# Side-chain replacements in an antibody against a polyketide synthase

The target is a polyketide synthase from the Rhizobium/Agrobacterium group, possibly just one domain of it: MSDVQTKFSYAEAKTWLVEKFAYKLSVPASEIDVNKIFTDFGLDSTETLVLAGEMEQWLGFELPPTAMWYHPTIEKLANYLVEAKDLFEKGEL

The starting antibody Fv has a heavy chain (HC) and a light chain (LC), each numbered sequentially: VH: QVQLVQSGAEVKKPGASVKVSCKASGYTFLDYDMVWVRQAPGQGLEWMGDLLIDYGIAFYSENFKGRVTMTRDTSTSTVYMELSSLRSEDTAVYYCARNLSPDIPFSHWGQGTLVTVSS VL: DIQMTQSPSSLSASVGDRVTITCQASQDIRKYLSWYQQKPGKAPKLLIYYAKKLADGVPSRFSGSGSGQDYTLTISSLQPEDFATYYCLQHYSIPHTFGQGTKLEIK

Structure prediction before any mutation:
């Protein structure tokens, strides 16, 4: 079975998140503030769950349900995703 | 060295409120989150909520629904937990604890504050 | 909510014994489990995090293991200072939940 590995960096994770938030909010990517707390973006709880699911599909592994809770901005979450990828590959996530 | 020093014991009547303080030292206050946990006499530990210090955002256990408020004062490196509409079953030792990271929960604890609710 | 069930609720053992305490989660918590020691009148102390990683300053006789729903704290050679109550905690999901505790008494 071929395993499609998504190699990504902080910059790639941040870009993916910016584009997803921009799409969900129907605004240009340039209007997305990567330091803004997720609850201030105005996404409802359903949209947030959908985003989390899409993120896990993109990553190829599951995250703790609290990931967006403890990393509540695009900047913080992107940093965590790089760390989480490393931990997952080591069998430590 | 990391220290979390809590305010002293409180005796309250049912229906009152209590505000417990937790002063942090020995680390960069904004870099870590704070949690509150309580322990009724002879009982186990119960998570009350998390406070994301840098953002001032709190997440609360549903068991306390609107009775608990967690805040911080960054100028004094102090966290507060206020519990309102006190009942006798709120008698407990209340602890603050620091989250070192999402993977290392409750790494350092305050000494505890006994809150007694009685008539 | 994730329920955490510790076993046994209490036990007595002699100095030098190997002691094992277990913690079972009601669902997979992916090693987001920590162990705490609490002595009478004191705040809990972190022993183990991420199921098996030893916290700073904790003696090497303490070890943790497990994955999925089943986790174990082991004390390889019990010392008199190990008299305490031990708690597991899952922090996989909100609400974070503790096990009910295991009281360890030294004979």
């Amino acid at each position: 079975m071929s395993d499609v590995q998504t190699k990504f960096s902080y910059a790639e994770a941040k870009t993916w998140l910016v584009e997803k938030f921009a799409y969900k909010l129907s605004v240009p990517a340039s209007e997305i503030d990567v330091n803004k707390i997720f609850t201030d973006f105005g996404l409802d709880s359903t949209e947030t769950l959908v985003l989390a699911g899409e993120m896990e599909q993109w990553l190829g592994f599951e995250l703790p349900p609290t990931a967006m809770w403890y990393h509540p901005t695009i900047e913080k979450l992107a940093n965590y995703l790089v760390e989480a990828k490393d931990l997952f590959e080591k069998g430590e996530l | 060295q990391v220290q979390l020093v809590q305010s002293g014991a409180e005796v309250k009547k049912p229906g009152a409120s209590v505000k417990v303080s937790c002063k942090a030292s020995g680390y960069t206050f904004l870099d870590y989150d704070m949690v509150w946990v309580r322990q009724a006499p002879g009982q186990g530990l119960e998570w009350m909520g998390d406070l994301l210090i840098d953002y001032g955002i709190a997440f609360y256990s549903e068991n306390f629904k609107g009775r608990v408020t967690m805040t911080r004062d960054t100028s004094t490196s102090t966290v507060y937990m206020e519990l309102s509409s006190l009942r006798s079953e709120d008698t407990a030792v209340y602890y603050c604890a620091r989250n070192l990271s999402p993977d290392i929960p409750f790494s350092h604890w305050g000494q505890g504050t006994l809150v007694t609710v009685s008539s | 909510d994730i329920q955490m069930t510790q076993s046994p609720s209490s036990l007595s053992a002699s100095v030098g014994d190997r002691v094992t305490i277990t913690c079972q989660a009601s669902q997979d918590i992916r090693k987001y489990l920590s162990w705490y020691q609490q002595k009478p009148g004191k705040a809990p102390k972190l022993l183990i995090y991420y199921a098996k990683k030893l916290a700073d300053g904790v003696p090497s006789r303490f070890s943790g293991s497990g994955s999925g729903q089943d986790y174990t704290l082991t004390i390889s050679s019990l010392q008199p200072e190990d008299f305490a109550t031990y708690y597991c905690l899952q922090h996989y999901s909100i609400p974070h939940t503790f096990g009910q505790g295991t009281k360890l008494e030294i004979k």

All structures and binding changes here come from a prediction model, not from lab measurements.

1. What does HC p.Asp54Glu do to the starting design? This aspartate in CDR-H2 has no lasting contact with the target. The replacement is expected to help, and it is carried forward. Glu54 forms a salt bridge with target Lys76, probably because its extra methylene brings the negative charge within reach of the lysine.

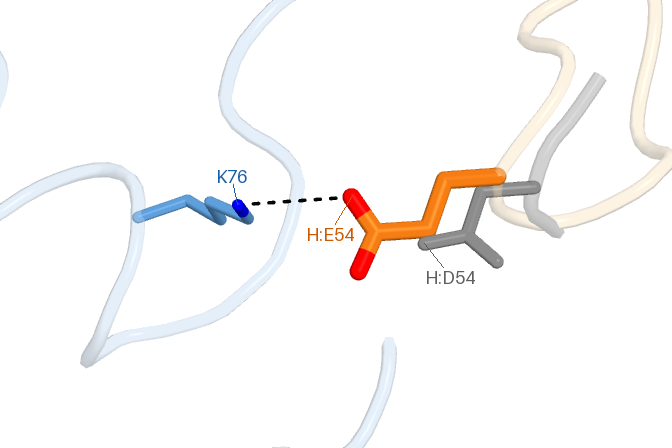
HC p.Asp54Glu and target Lys76, with the old side chain in gray, the new one in orange and the target in blue. Throughout, dashed lines are the polar contacts of just the one model drawn; the discussion ignores those that don't recur across predictions.

2. How does the best design so far respond to HC p.Leu52Ala with HC p.Ala58Tyr? Both are in CDR-H2, where Leu52 rests against target Tyr70 and Pro72 and Ala58 makes no steady contact. The predicted effect is strongly negative, so neither stays. The model cannot place this mutant with confidence. Alanine may leave a hydrophobic gap, or the bulky tyrosine may disturb the loop.

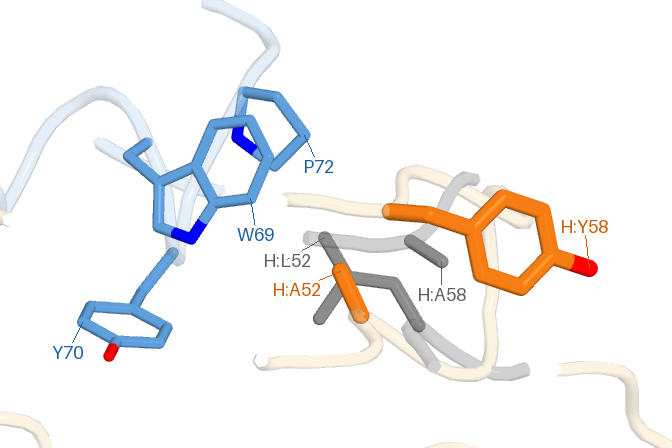
HC p.Leu52Ala and HC p.Ala58Tyr, shown with target Trp69, Tyr70 and Pro72.

3. What about HC p.Phe59Tyr with LC p.Tyr92Arg? Phe59 in CDR-H2 meets target Trp69 and Tyr70, while Tyr92 in CDR-L3 lies against target Pro65. This mutant is far less likely to bind, by the model, and is dropped. No reliable pose emerges. Both replacements add polarity at ring-to-ring contacts, so either could be responsible.

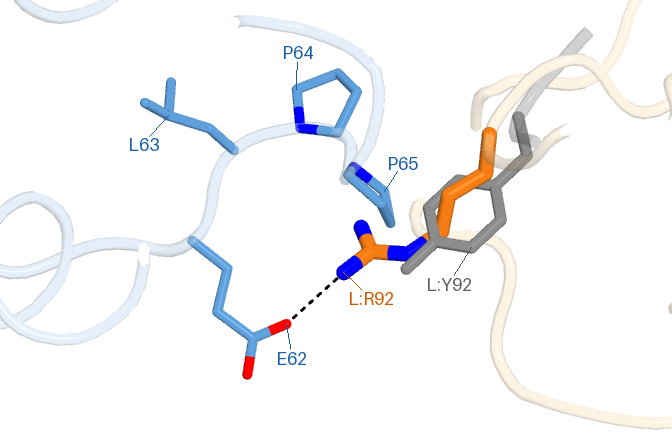
LC p.Tyr92Arg, shown with target Glu62, Leu63, Pro64 and Pro65.

4. How do HC p.Tyr55Phe and LC p.Ser93Thr fare together? Tyr55 in CDR-H2 contacts target Ile37, Pro72, Thr73 and Lys76, and Ser93 in CDR-L3 only grazes target Thr66. The predicted effect is positive, and both join the best design so far. Phe55 keeps the same neighbors, while Thr93 brushes target Pro65 and Thr66. A slightly more hydrophobic surface may suit these spots, but such similar contacts do not reveal which replacement matters.

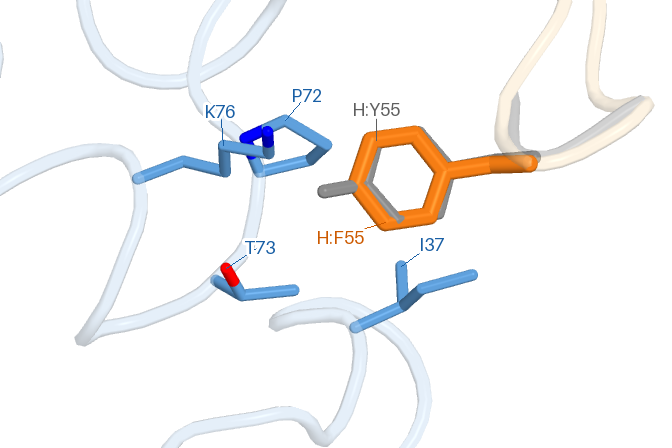
HC p.Tyr55Phe among target Ile37, Pro72, Thr73 and Lys76.

5. What happens when HC p.Leu52Val and HC p.Phe59Leu shrink two CDR-H2 side chains? Leu52 touches target Tyr70 and Pro72, and Phe59 also leans on that tyrosine. The pair is expected to hurt badly and is discarded. The pose shifts, with Leu59 against target Trp69 and Val52 just skimming it. Neither holds Tyr70 any longer, suggesting that hydrophobic character is not enough without the right size and shape.

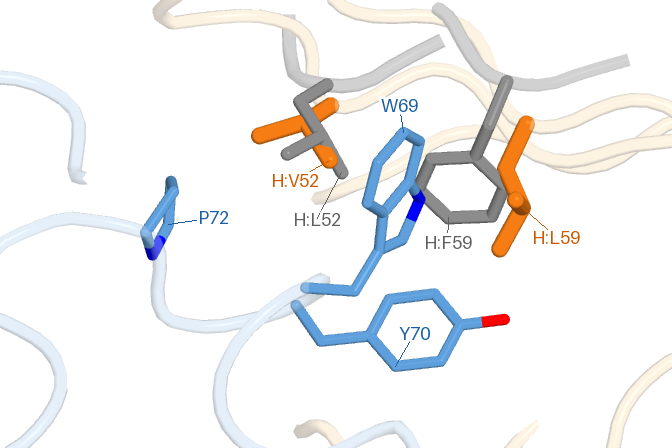
HC p.Leu52Val and HC p.Phe59Leu beside target Trp69, Tyr70 and Pro72.

6. Does combining HC p.Asp103Asn with LC p.Ile94Met make a difference? Asp103 in CDR-H3 sits near the like charge of target Glu83, and Ile94 in CDR-L3 contacts target Thr66 and Trp69. The prediction is essentially unchanged, so the best design so far stands. Asn103 removes the charge but makes only glancing contact with target Leu87. Met94 meets target Trp69 and Tyr70, and LC Thr93 settles against target Pro65. Relieving the repulsion apparently achieves little in this pairing.

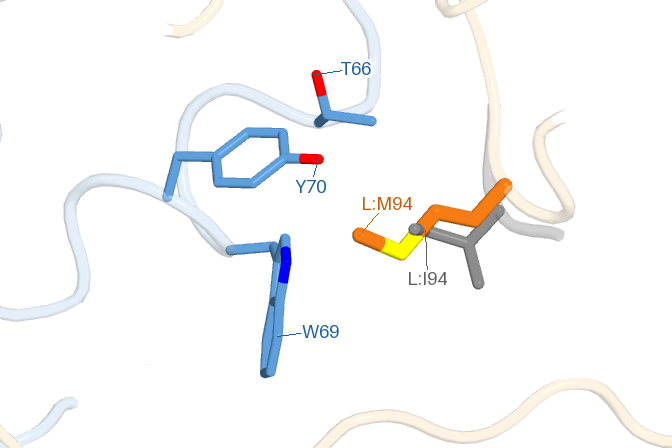
LC p.Ile94Met with target Thr66, Trp69 and Tyr70.

7. What does an aromatic ring do in HC p.Glu54Tyr? The glutamate holds the salt bridge to target Lys76. By the model, the mutant is less likely to bind, so Glu54 stays. Tyr54 lies along the lysine but cannot pair with its charge. Around target Tyr70, LC His96 gains packing and HC Pro102 loses it. Together with the aspartate result, this suggests that position 54 needs both negative charge and reach.

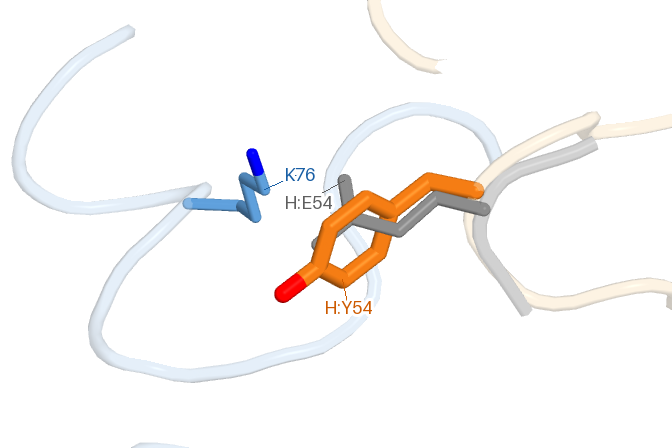
HC p.Glu54Tyr next to target Lys76.

8. How does CDR-L3 take LC p.Tyr92Ser with LC p.His96Phe? Tyr92 covers target Pro65, and His96 hydrogen-bonds to target Tyr70. The model predicts a large negative effect, and both are set aside. Ser92 only skims target Pro65 and Thr66, while Phe96 presses on target Thr66 and Tyr70 without the hydrogen bond. HC Asn99 bonds to Tyr70 instead, but HC Leu52 loses target Pro72 and LC Lys53 loses its salt bridge to target Glu92. Removing the ring at 92, the polar group at 96, or both could explain the decline.

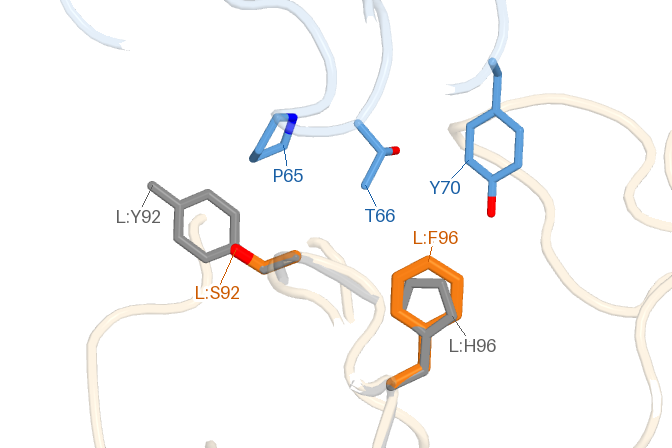
LC p.Tyr92Ser and LC p.His96Phe with target Pro65, Thr66 and Tyr70, the old binder overlaid on the new pose.

9. What comes of HC p.Pro102Ile with HC p.Asp103Tyr in CDR-H3? Pro102 touches target Tyr70, and Asp103 lies close to the negatively charged target Glu83. The pair is expected to help and becomes part of the best design so far. Ile102 nestles among target Pro64, Thr66, Tyr70, His71 and Tyr80. Tyr103 hydrogen-bonds to target Tyr80 and lies against it, Leu87 and Leu93, although LC Tyr50 lets go of target Glu92. Since asparagine at 103 offered no gain, covering this largely hydrophobic surface probably matters more than removing the charge. The credit belongs to the two replacements jointly.

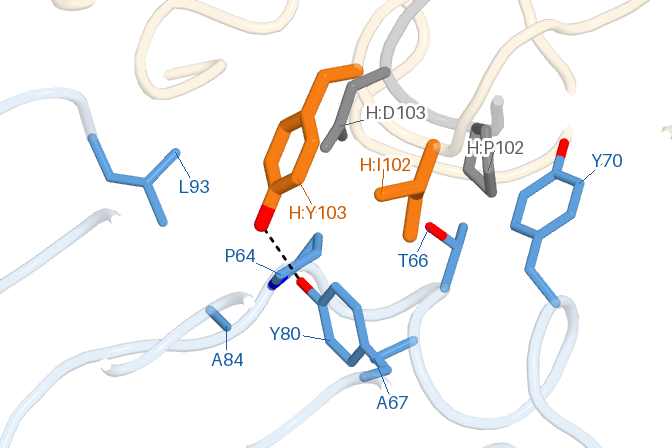
HC p.Pro102Ile and HC p.Asp103Tyr with target Pro64, Thr66, Ala67, Tyr70, Tyr80, Ala84 and Leu93.

10. What is the effect of HC p.Ile102Val with LC p.Tyr32Ser? Ile102 spans target Pro64, Thr66, Tyr70, His71 and Tyr80, and Tyr32 in CDR-L1 also rests on Pro64. The predicted effect is negative, so the larger residues remain. Val102 retains target Tyr70, His71 and Tyr80 but no longer reaches Pro64 or Thr66, and Ser32 has no stable contact. Uncovering Pro64 from both sides is a plausible cause.

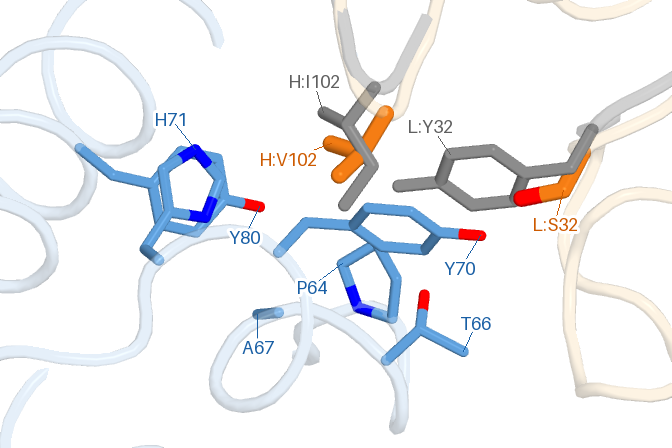
HC p.Ile102Val and LC p.Tyr32Ser with target Pro64, Thr66, Ala67, Tyr70, His71 and Tyr80.

11. What does LC p.Ile94Val do alone? In the best design so far, Ile94 sits against target Thr66. The mutant is about as likely to bind, by the model, and isoleucine is retained. Val94 contacts target Trp69 instead, so one small contact seems to substitute for another.

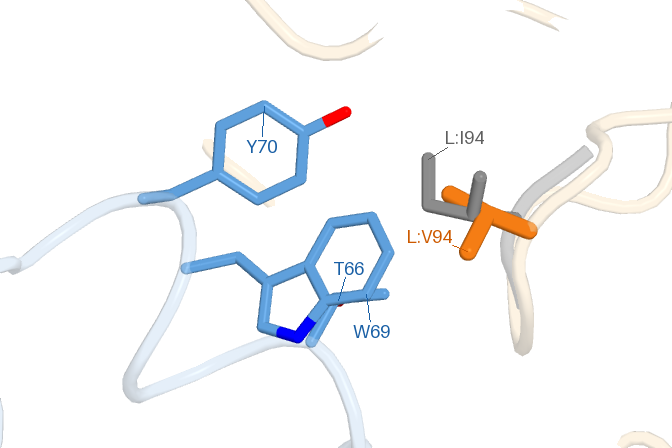
LC p.Ile94Val near target Thr66, Trp69 and Tyr70.

12. And if HC p.Tyr103Phe accompanies LC p.Ile94Val? Tyr103 hydrogen-bonds to target Tyr80 and contacts Leu87 and Leu93 too, while Ile94 touches target Thr66. This combination is expected to hurt and is not kept. Phe103 lies against target Tyr80, Glu83, Leu87 and Leu93 without the hydrogen bond, and Val94 again meets target Trp69. LC Tyr50 regains target Glu92 and LC Tyr92 picks up target Pro64, but HC Ile102 loses Pro64 and LC Arg30 loses its packing against target Glu62. Because the valine alone was neutral, the missing hydroxyl at 103 is the likely cause.

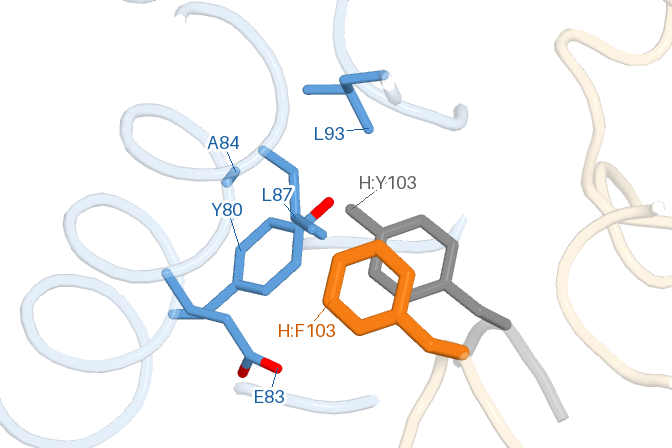
HC p.Tyr103Phe with target Tyr80, Glu83, Ala84, Leu87 and Leu93.

13. How does LC p.His96Lys compare with the best design so far? The histidine forms a hydrogen bond with target Tyr70. The predicted effect is neutral, and His96 stays. Lys96 makes the same bond, while LC Ile94 trades target Thr66 for Tyr70. Considering the earlier phenylalanine mutant, a polar partner for Tyr70 may matter more here than a ring.

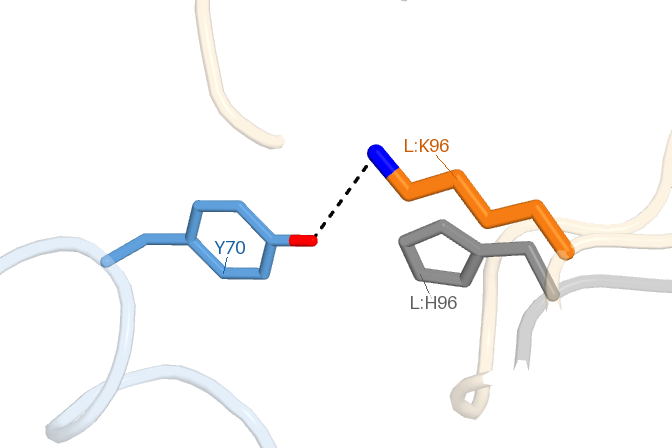
LC p.His96Lys beside target Tyr70.

14. What follows from HC p.Leu100Glu with LC p.Ile94Val? Leu100 in CDR-H3 has no consistent target contact, and Ile94 meets target Thr66. The pair is expected neither to help nor to hurt, and is left out. Glu100 finds no partner, and Val94 touches Thr66 only lightly. The new charge probably lies too far from the target to count.

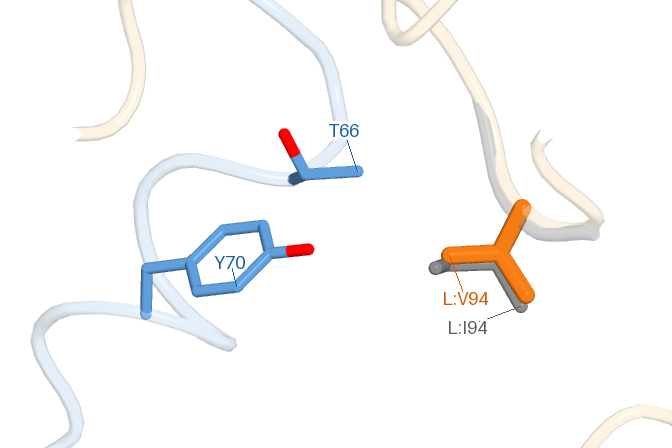
LC p.Ile94Val with target Thr66 and Tyr70.

15. How do LC p.Tyr32Arg and LC p.Ile94Phe work out? Tyr32 lies on target Pro64, and Ile94 on target Thr66. The model sees little difference, so the best design so far is unchanged. Arg32 grazes target Pro64 and Leu93, while Phe94 spreads across target Thr66, Trp69 and Tyr70. HC Asp50, Leu52 and Ile57 gain contact with Trp69, and LC Arg30 loses packing against target Glu62. Gains and losses may cancel, a reminder that added contacts need not improve a prediction.

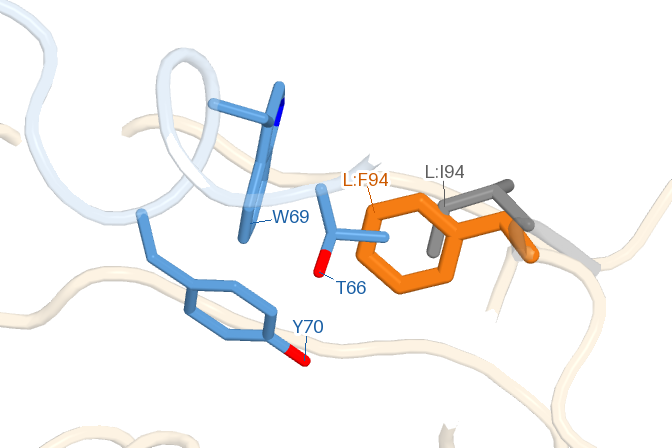
LC p.Ile94Phe with target Thr66, Trp69 and Tyr70.

16. What about HC p.Tyr103Asp with LC p.Tyr92Val? Tyr103 hydrogen-bonds to target Tyr80 and covers Leu87 and Leu93 as well, while Tyr92 rests on target Pro65. The mutant is much less likely to bind, by the model, and both tyrosines stay. Asp103 makes only faint contact with target Leu87, whereas Val92 still meets Pro65. Losing the ring and hydrogen bond at 103 probably contributes, though the valine may share the blame.

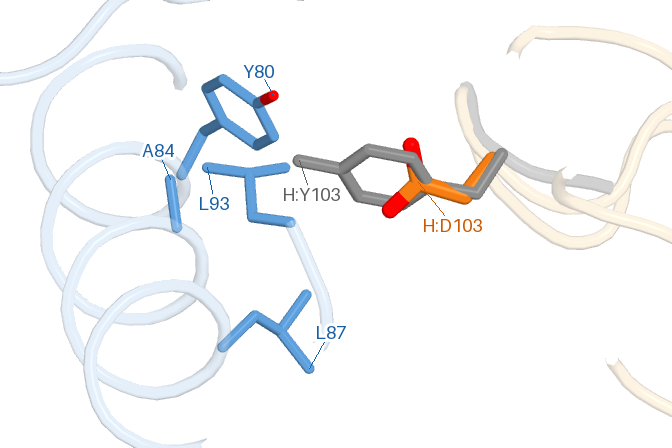
HC p.Tyr103Asp with target Tyr80, Ala84, Leu87 and Leu93.

The best design overall is mutant 9, which carries HC p.Asp54Glu, p.Tyr55Phe, p.Pro102Ile and p.Asp103Tyr, plus LC p.Ser93Thr. It has a confidently modelled interface and is far more likely to bind than the start, by the model: VH: QVQLVQSGAEVKKPGASVKVSCKASGYTFLDYDMVWVRQAPGQGLEWMGDLLIEFGIAFYSENFKGRVTMTRDTSTSTVYMELSSLRSEDTAVYYCARNLSIYIPFSHWGQGTLVTVSS VL: DIQMTQSPSSLSASVGDRVTITCQASQDIRKYLSWYQQKPGKAPKLLIYYAKKLADGVPSRFSGSGSGQDYTLTISSLQPEDFATYYCLQHYTIPHTFGQGTKLEIK

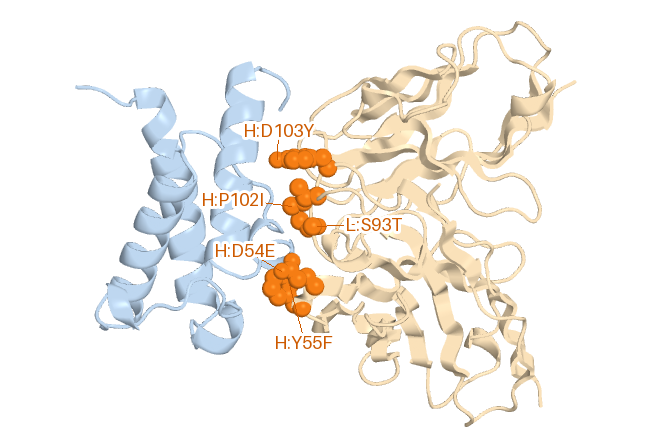
The final complex, with the target in pale blue, the antibody in pale orange and side chains that differ from the start as orange spheres.

The predictions favor a binder that surrounds target Tyr70, with HC Asp50 and LC His96 supplying hydrogen bonds and HC Leu52, Phe59 and Ile102 supplying hydrophobic contact. Isoleucine at HC 102 also reaches target Pro64, and tyrosine at HC 103 offers both a ring for target Leu87 and Leu93 and a hydroxyl for Tyr80. Toward the edges, the model prefers glutamate at HC 54 for target Lys76. It also places HC Phe55 and Ile57 against target Ile37, and LC Arg30 in a salt bridge with target Glu62.

LC 94 appears to tolerate varied hydrophobic side chains, and LC 96 accepts lysine. The predictions argue against losing the charge at HC 54 or the hydroxyl at HC 103. They also discourage shrinking HC Leu52 or Ile102, altering HC Phe59, or removing LC Tyr92 from target Pro65, although each of those was tested only alongside another replacement.